Client: The target is the hydrogenase maturation factor HypA from Pseudomonadota: MPPMHELALADEMVALIEAAARQQGFRRARVVRLEVGALACVEPQALQWAFEAASQGTCAEGAELVWLRVAAKGLCPACGQRQGLATLYDACMACGHLPMQVASGTELRVRDLDVE

My starting nanobody, numbered sequentially along its chain, is: EVQLVESGGGLVQPGGSLRLSCAASGFTSSDYYESWVRQAPGKGLEWIGRISSSGSTNYNPSLKSLVTISRDNSKNTLYLQMNSLRAEDTATYYCARHVEFTRSSSYGHIEIFYWGQGTTVTVSS

A model of the two together, with the target as the first chain:
């Protein structure tokens, strides 16, 4: 059983895809492309399993899940340094300021669908 | 049910011309883009160009002099006219329709791509 966090996210994603199917008239999502930030608090394997479970009986059942990684990048609010981030708590490599403003890397969204 | 069906592929001699068709059915959106994309054997996808629902076109600059994209709205059919064909134009040609789904939620919007099955063009050397 995947953790409740990933289950809730998967339920939201499937609900969004089902709403798109009702509006646009497609019957099946063949490929679902997700933007997943490097700093998103999501276990990829758990989300994969949760999505498979949540999608049963829906237009997303059996869809290929494609992971589009979004690199984590930060901006120092003190000096303007731009740098990659390994964690939410990396210090600025130029001036030592903490924390960096997160410019990217926390995304979790459905970017696009291939449908039929 | 929504569907895109390509046709018009086949064998053509170098220097020849060919018009591909893509018949669309079942779509309800009035705001969309349609595109032609091709894939030569063993190669990646190559974008050819697109046309908007209002008729505005954009082309891959390397192909612009060789291709024309048009649409007959009464038949809901997209066309690709190709001229002066060469062996390197041998490929499977796909049409695609791109529509957007937007909700007022925090998720923004999703891009939805419908793809046809492809039609194969072979230009004999």
């Amino acid at each position: 059983m995947p953790p409740m966090h990933e289950l809730a996210l998967a339920d939201e994603m499937v609900a969004l895809i089902e709403a798109a199917a009702r509006q646009q008239g497609f019957r099946r999502a063949r490929v679902v492309r997700l933007e997943v930030g490097a700093l998103a608090c999501v276990e990829p394997q758990a989300l994969q399993w949760a999505f498979e479970a949540a999608s049963q009986g829906t237009c997303a059942e059996g869809a290929e899940l494609v992971w589009l990684r979004v690199a984590a990048k930060g901006l120092c609010p003190a000096c303007g340094q731009r740098q990659g981030l390994a964690t939410l708590y990396d210090a600025c490599m130029a001036c030592g300021h903490l924390p960096m403003q997160v410019a990217s890397g926390t995304e979790l969204r459905v970017r696009d669908l291939d449908v039929e | 049910e929504v569907q895109l069906v390509e046709s018009g592929g086949g064998l053509v001699q170098p220097g020849g011309s060919l018009r591909l068709s893509c018949a669309a059915s079942g779509f309800t959106s009035s705001d969309y883009y349609e595109s032609w994309v091709r894939q030569a054997p063993g190669k990646g996808l190559e974008w050819i160009g697109r046309i908007s629902s209002s008729g505005s076109t954009n082309y891959n600059p390397s192909l612009k002099s060789l291709v024309t994209i048009s649409r007959d709205n009464s038949k809901n059919t997209l066309y690709l006219q190709m001229n002066s064909l060469r062996a390197e134009d041998t490929a499977t040609y796909y049409c695609a329709r791109h529509v957007e789904f937007t909700r007022s939620s925090s998720y923004g919007h999703i891009e939805i791509f419908y793809w046809g099955q492809g039609t194969t063009v072979t230009v004999s050397s």

Where does it sit?

Consultant: Its CDR3 loop pairs with a target strand around R111 to V115 and covers the target's helix face from L16 to Q24, along with nearby F26. All structures and binding effects here, however plausible, are computed rather than measured.

Client: Do F101W and I112F make it a better or a worse binder?

Consultant: A far worse one, by prediction. In the parent, binder F101 rests on target L16, A19, A20 and Q23, and binder I112 on target Q24, F26 and V115. The variant has no reliable pose. Larger rings may crowd the helix, but neither can be blamed alone.

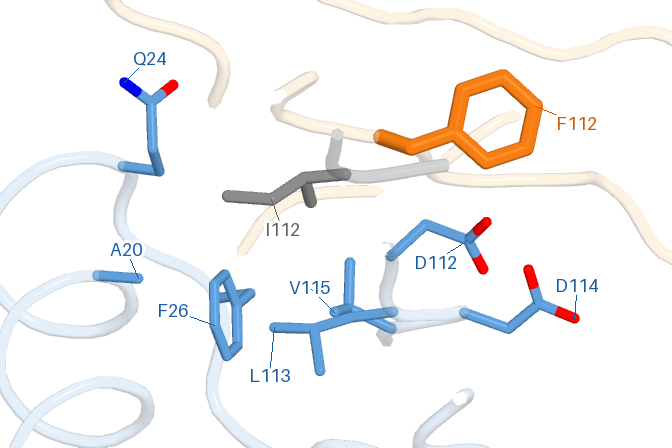
I112F overlaid on the parent's pose near target Q24, F26 and V115, with the old side chain gray, the new one orange and target residues blue. Each close-up shows one of several predicted models, with close polar atoms joined by dashes; some don't hold up in repeat predictions, and the text doesn't count them.

Client: True or false: I112A with F113H weakens binding.

Consultant: True, predicted binding falls sharply, and no dependable pose emerges. Alanine would give up most of binder I112's nonpolar contact, while histidine replaces a ring lying against target D112. Either could matter.

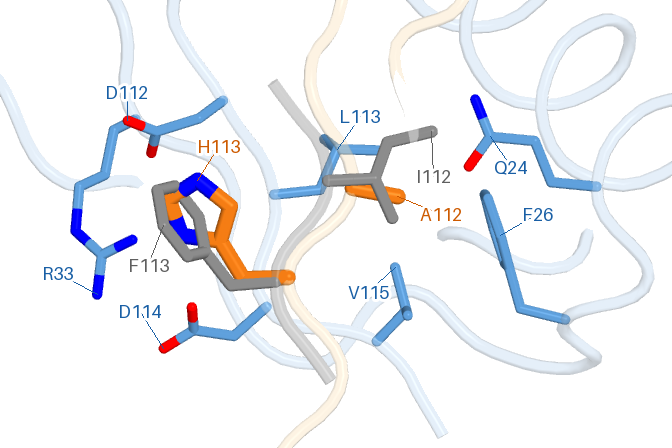
F113H and I112A beside target F26, D112 and V115.

Client: How would binding shift with V99L and I110R?

Consultant: It is expected to weaken greatly. Binder V99 touches target Q24, and binder I110 nestles among target L16, V110, D112 and L113. The variant cannot be placed confidently, perhaps because arginine brings charge into a mostly nonpolar patch.

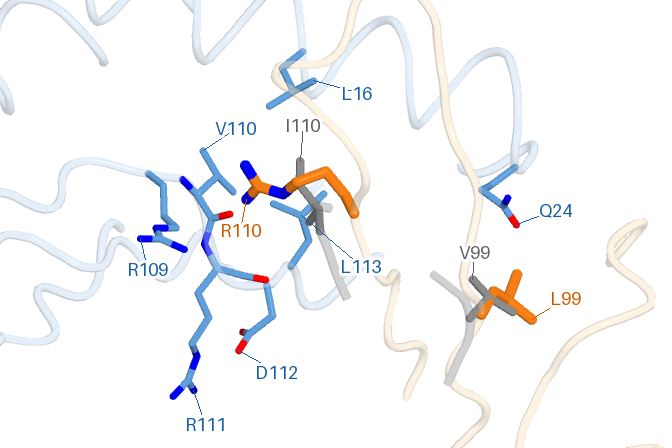
I110R and V99L overlaid on the parent's pose near target L16, Q24 and V110.

Client: What does Y114P do to affinity?

Consultant: It lowers predicted affinity drastically, leaving no credible pose. Binder Y114 hydrogen-bonds to the target's Q24 backbone and touches its F26 and V115. Proline removes that side chain and probably distorts the binder's pairing strand.

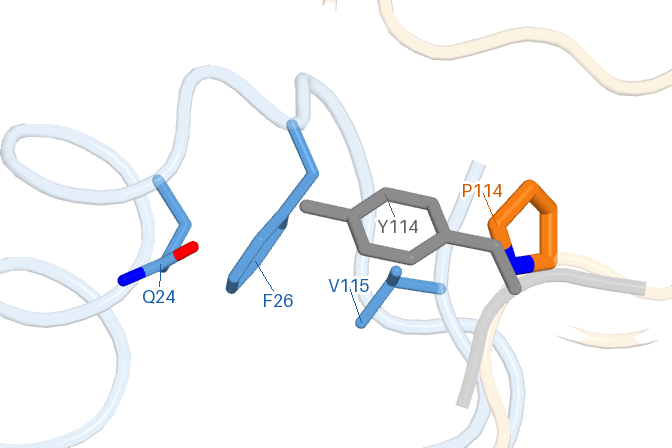
Y114P overlaid on the parent's pose near target Q24, F26 and V115.

Client: Are H109P and F113R good or bad news for binding?

Consultant: Good news: predicted binding rises, and this becomes the parent. Binder R113 keeps the backbone bonds to target L113 and V115 and adds salt bridges to target D112 and D114, despite the target's R33 nearby. Binder P109 makes a backbone hydrogen bond to target R109, where histidine only grazed the strand. Both substitutions may contribute.

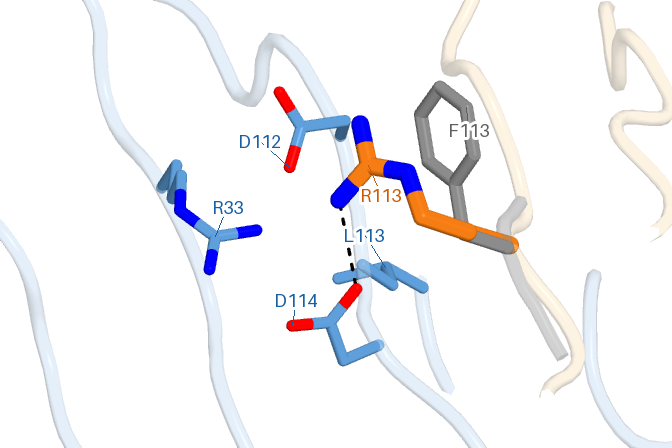
F113R beside target R33, D112 and D114.

Client: Do Y107F and R113Y raise, lower or preserve binding?

Consultant: They lower it, in the model. Binder F107 gives up tyrosine's hydrogen bond to target E12 but touches more residues, including target L9, M13 and L16. Binder Y113 loses both salt bridges. The extra packing apparently cannot repay the lost polar contacts.

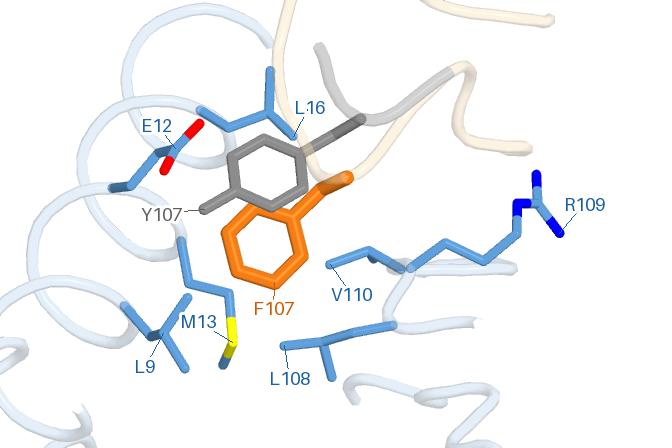
Y107F among target L9, E12, M13 and L16.

Client: Is the binder better or worse with I112N and R113H?

Consultant: Much worse, as predicted, with no trustworthy pose. Asparagine would put a polar amide against target F26, L113 and V115, and mostly neutral histidine is unlikely to sustain arginine's salt bridges.

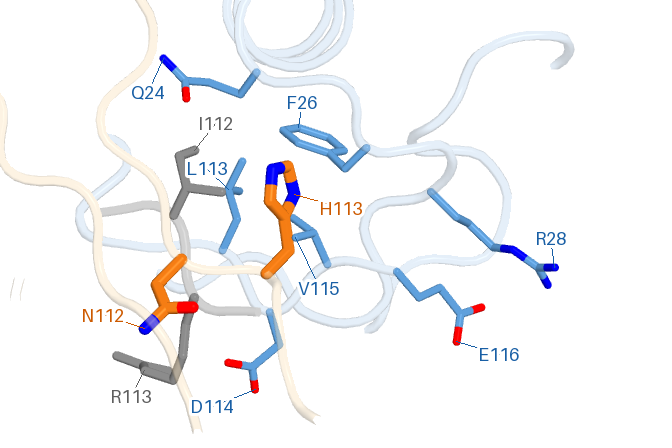
R113H and I112N overlaid on the parent's pose near target F26, L113 and D114.

Client: True or false: Y114V weakens binding.

Consultant: False, modelled binding strengthens, and the substitution is kept. Valine retains only the contact with target V115, but binder V2 now meets target F26 and bonds backbone to backbone with target G25. Binder E100 also gains a backbone hydrogen bond to target Q24. The smaller, strand-friendly side chain may let these residues settle closer.

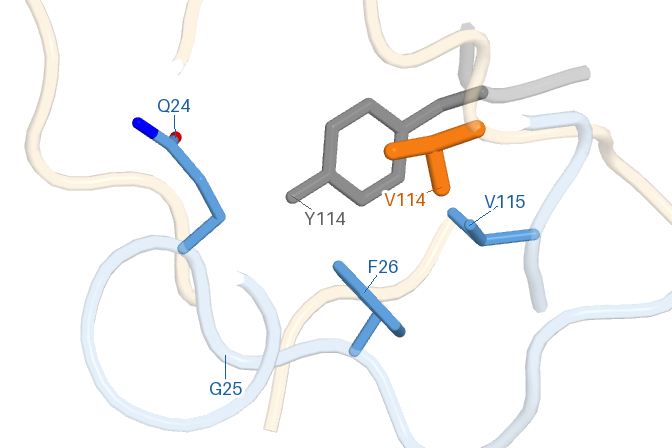
Y114V beside target Q24, G25, F26 and V115.

Client: How would binding shift with I112N and R113F?

Consultant: It would weaken severely, by prediction, and the pose is uncertain. Phenylalanine is the starting residue at binder position 113, but restoring it forfeits the charge facing target D112 and D114. Asparagine again seems ill suited to the nonpolar patch.

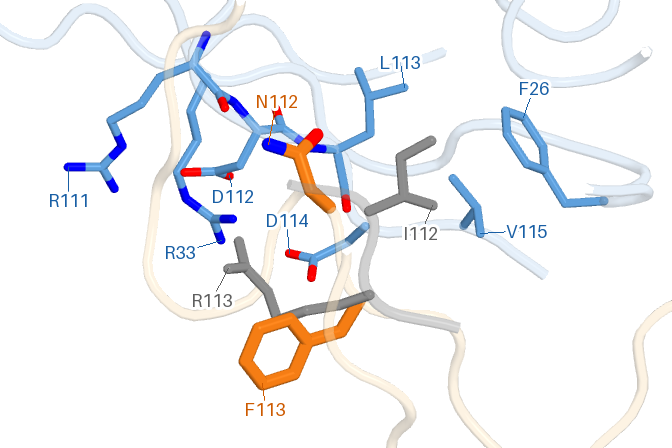
R113F and I112N overlaid on the parent's pose near target F26, D112 and D114.

Client: What do E100K and G108T do to affinity?

Consultant: They raise computed affinity, and both carry forward. The contacts do not explain why: binder position 100 keeps its backbone bond to target Q24, and position 108 still only brushes target R109.

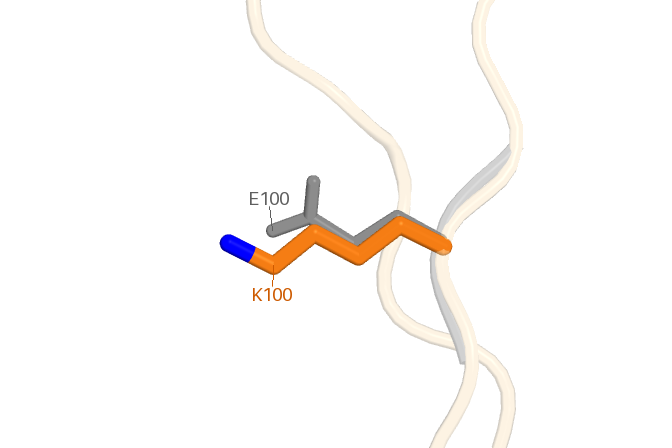
E100K, with no target residue close enough to be drawn.

Client: Are F101L and I112W good or bad news?

Consultant: Bad news: predicted binding suffers. Binder W112 keeps isoleucine's partners and adds a hydrogen bond to target Q24, but binder L101 trades four helix neighbours for Q24 alone. The pose shifts, and binder V99 and K100 lose that residue. Poorer coverage of the helix may be the cost.

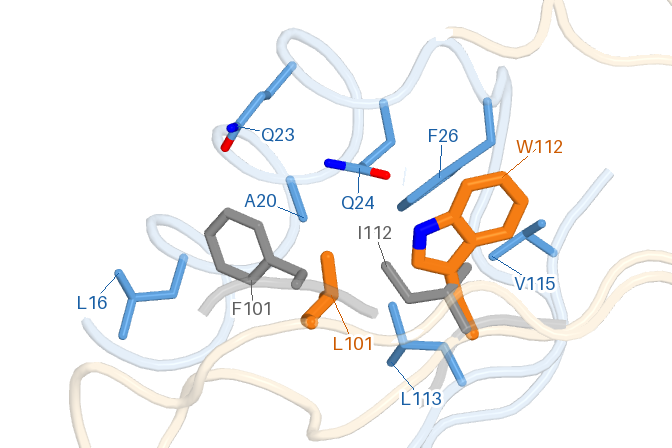
I112W and F101L near target L16, A20, Q24 and F26.

Client: Do I110H and V114F raise, lower or preserve binding?

Consultant: They lower predicted binding steeply. Binder H110 has a backbone bond to target R111 but loses isoleucine's packing against target L16, V110 and D112. Binder F114 reaches target Q24 and F26, while the pose moves and binder V2 leaves F26. The ring may undo what valine allows.

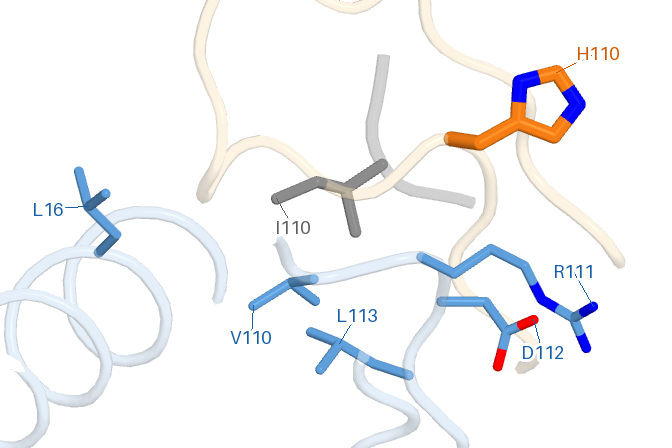
I110H beside target L16, V110 and R111.

Client: Do S29Y and K100A give a better or a worse binder?

Consultant: A far worse one, in the model. Binder Y29, in CDR1, leans on target Q24, which serine hardly reaches, but binder A100 loses the backbone bond there. Binder W115 also loses its backbone bond to target V115. Alanine can make backbone bonds too, so these losses are probably indirect.

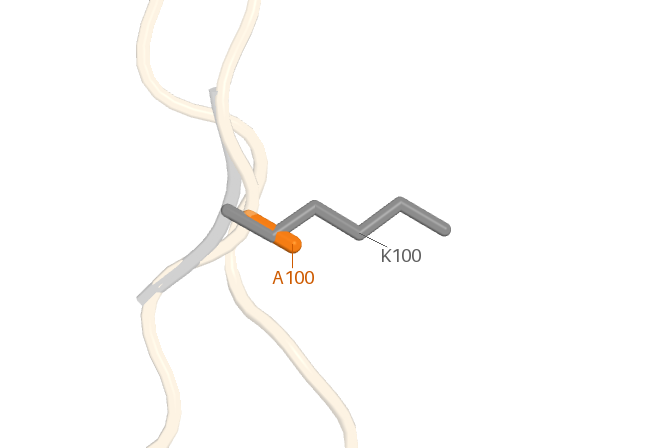
K100A, with no target residue near enough to show.

Client: True or false: I112D weakens binding.

Consultant: True, predicted binding drops heavily, with no convincing pose. This substitution isolates binder position 112, where a carboxylate would face target F26, L113 and V115. Burying a charge there is probably very costly.

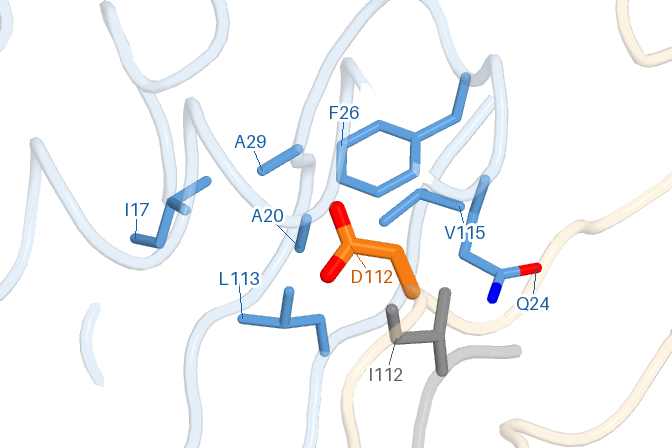
I112D overlaid on the parent's pose near target F26, L113 and V115.

Client: How would binding shift with V99T and R113V?

Consultant: It is expected to weaken greatly. Binder T99 exchanges packing for a hydrogen bond with target Q24. Binder V113 keeps its backbone pairing but loses both salt bridges, and binder W115 loses its bond to target V115. A looser hold on the strand is a plausible cause.

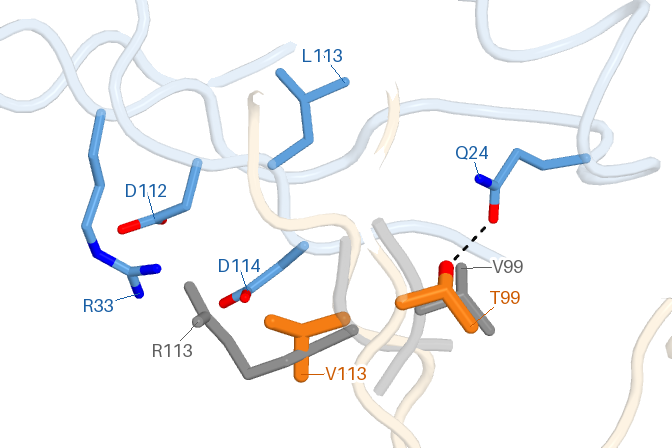
R113V and V99T near target Q24, D112 and D114.

Client: What do V99W and I112F do to affinity?

Consultant: They lower computed affinity. Binder W99 hydrogen-bonds to target Q24, and binder F112 gains target A20 and Q24 but leaves V115. Meanwhile binder F101 loses target L16 and A19, suggesting that the added bulk displaces it.

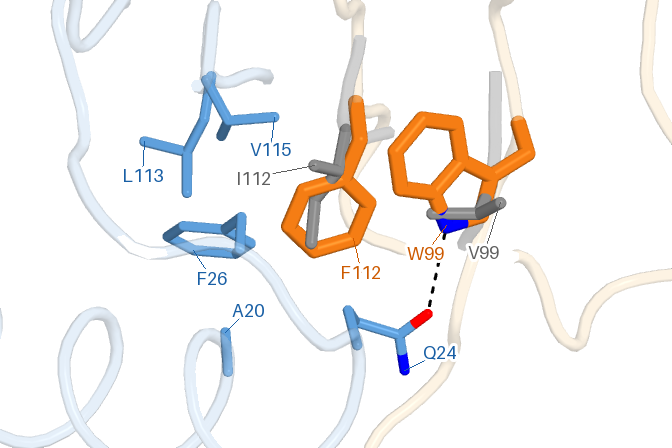
I112F and V99W near target A20, Q24 and F26.

Client: Which design comes out best overall?

Consultant: The one carrying E100K, G108T, H109P, F113R and Y114V, predicted to bind far better than the start, with a confidently modelled interface: EVQLVESGGGLVQPGGSLRLSCAASGFTSSDYYESWVRQAPGKGLEWIGRISSSGSTNYNPSLKSLVTISRDNSKNTLYLQMNSLRAEDTATYYCARHVKFTRSSSYTPIEIRVWGQGTTVTVSS

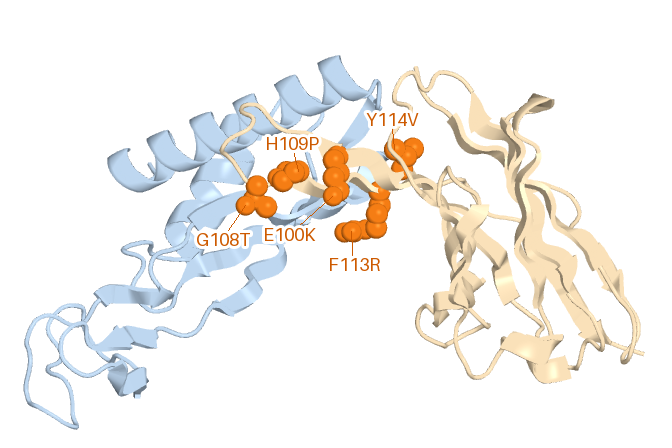
The whole final complex, with the target pale blue, the binder pale orange and side chains that differ from the start as orange spheres.

Client: What does this target want from a binder?

Consultant: The predictions favor backbone pairing from binder positions 111, 113 and 115 to target R111, L113 and V115, with arginine at binder 113 reaching target D112 and D114. They favor well-fitted nonpolar side chains alongside: binder F101 on the helix, I110 against target L16, I112 against target F26, and a compact valine at 114. Binder V99, K100, T108 and P109 belong to the favored set, though none is assessed alone.

They argue against charge at binder 112 and proline at 114. Less certainly, since the evidence comes from paired substitutions, they disfavor polar residues at 110 or 112, resizing 99, 101 or 112, and giving up the arginine at 113.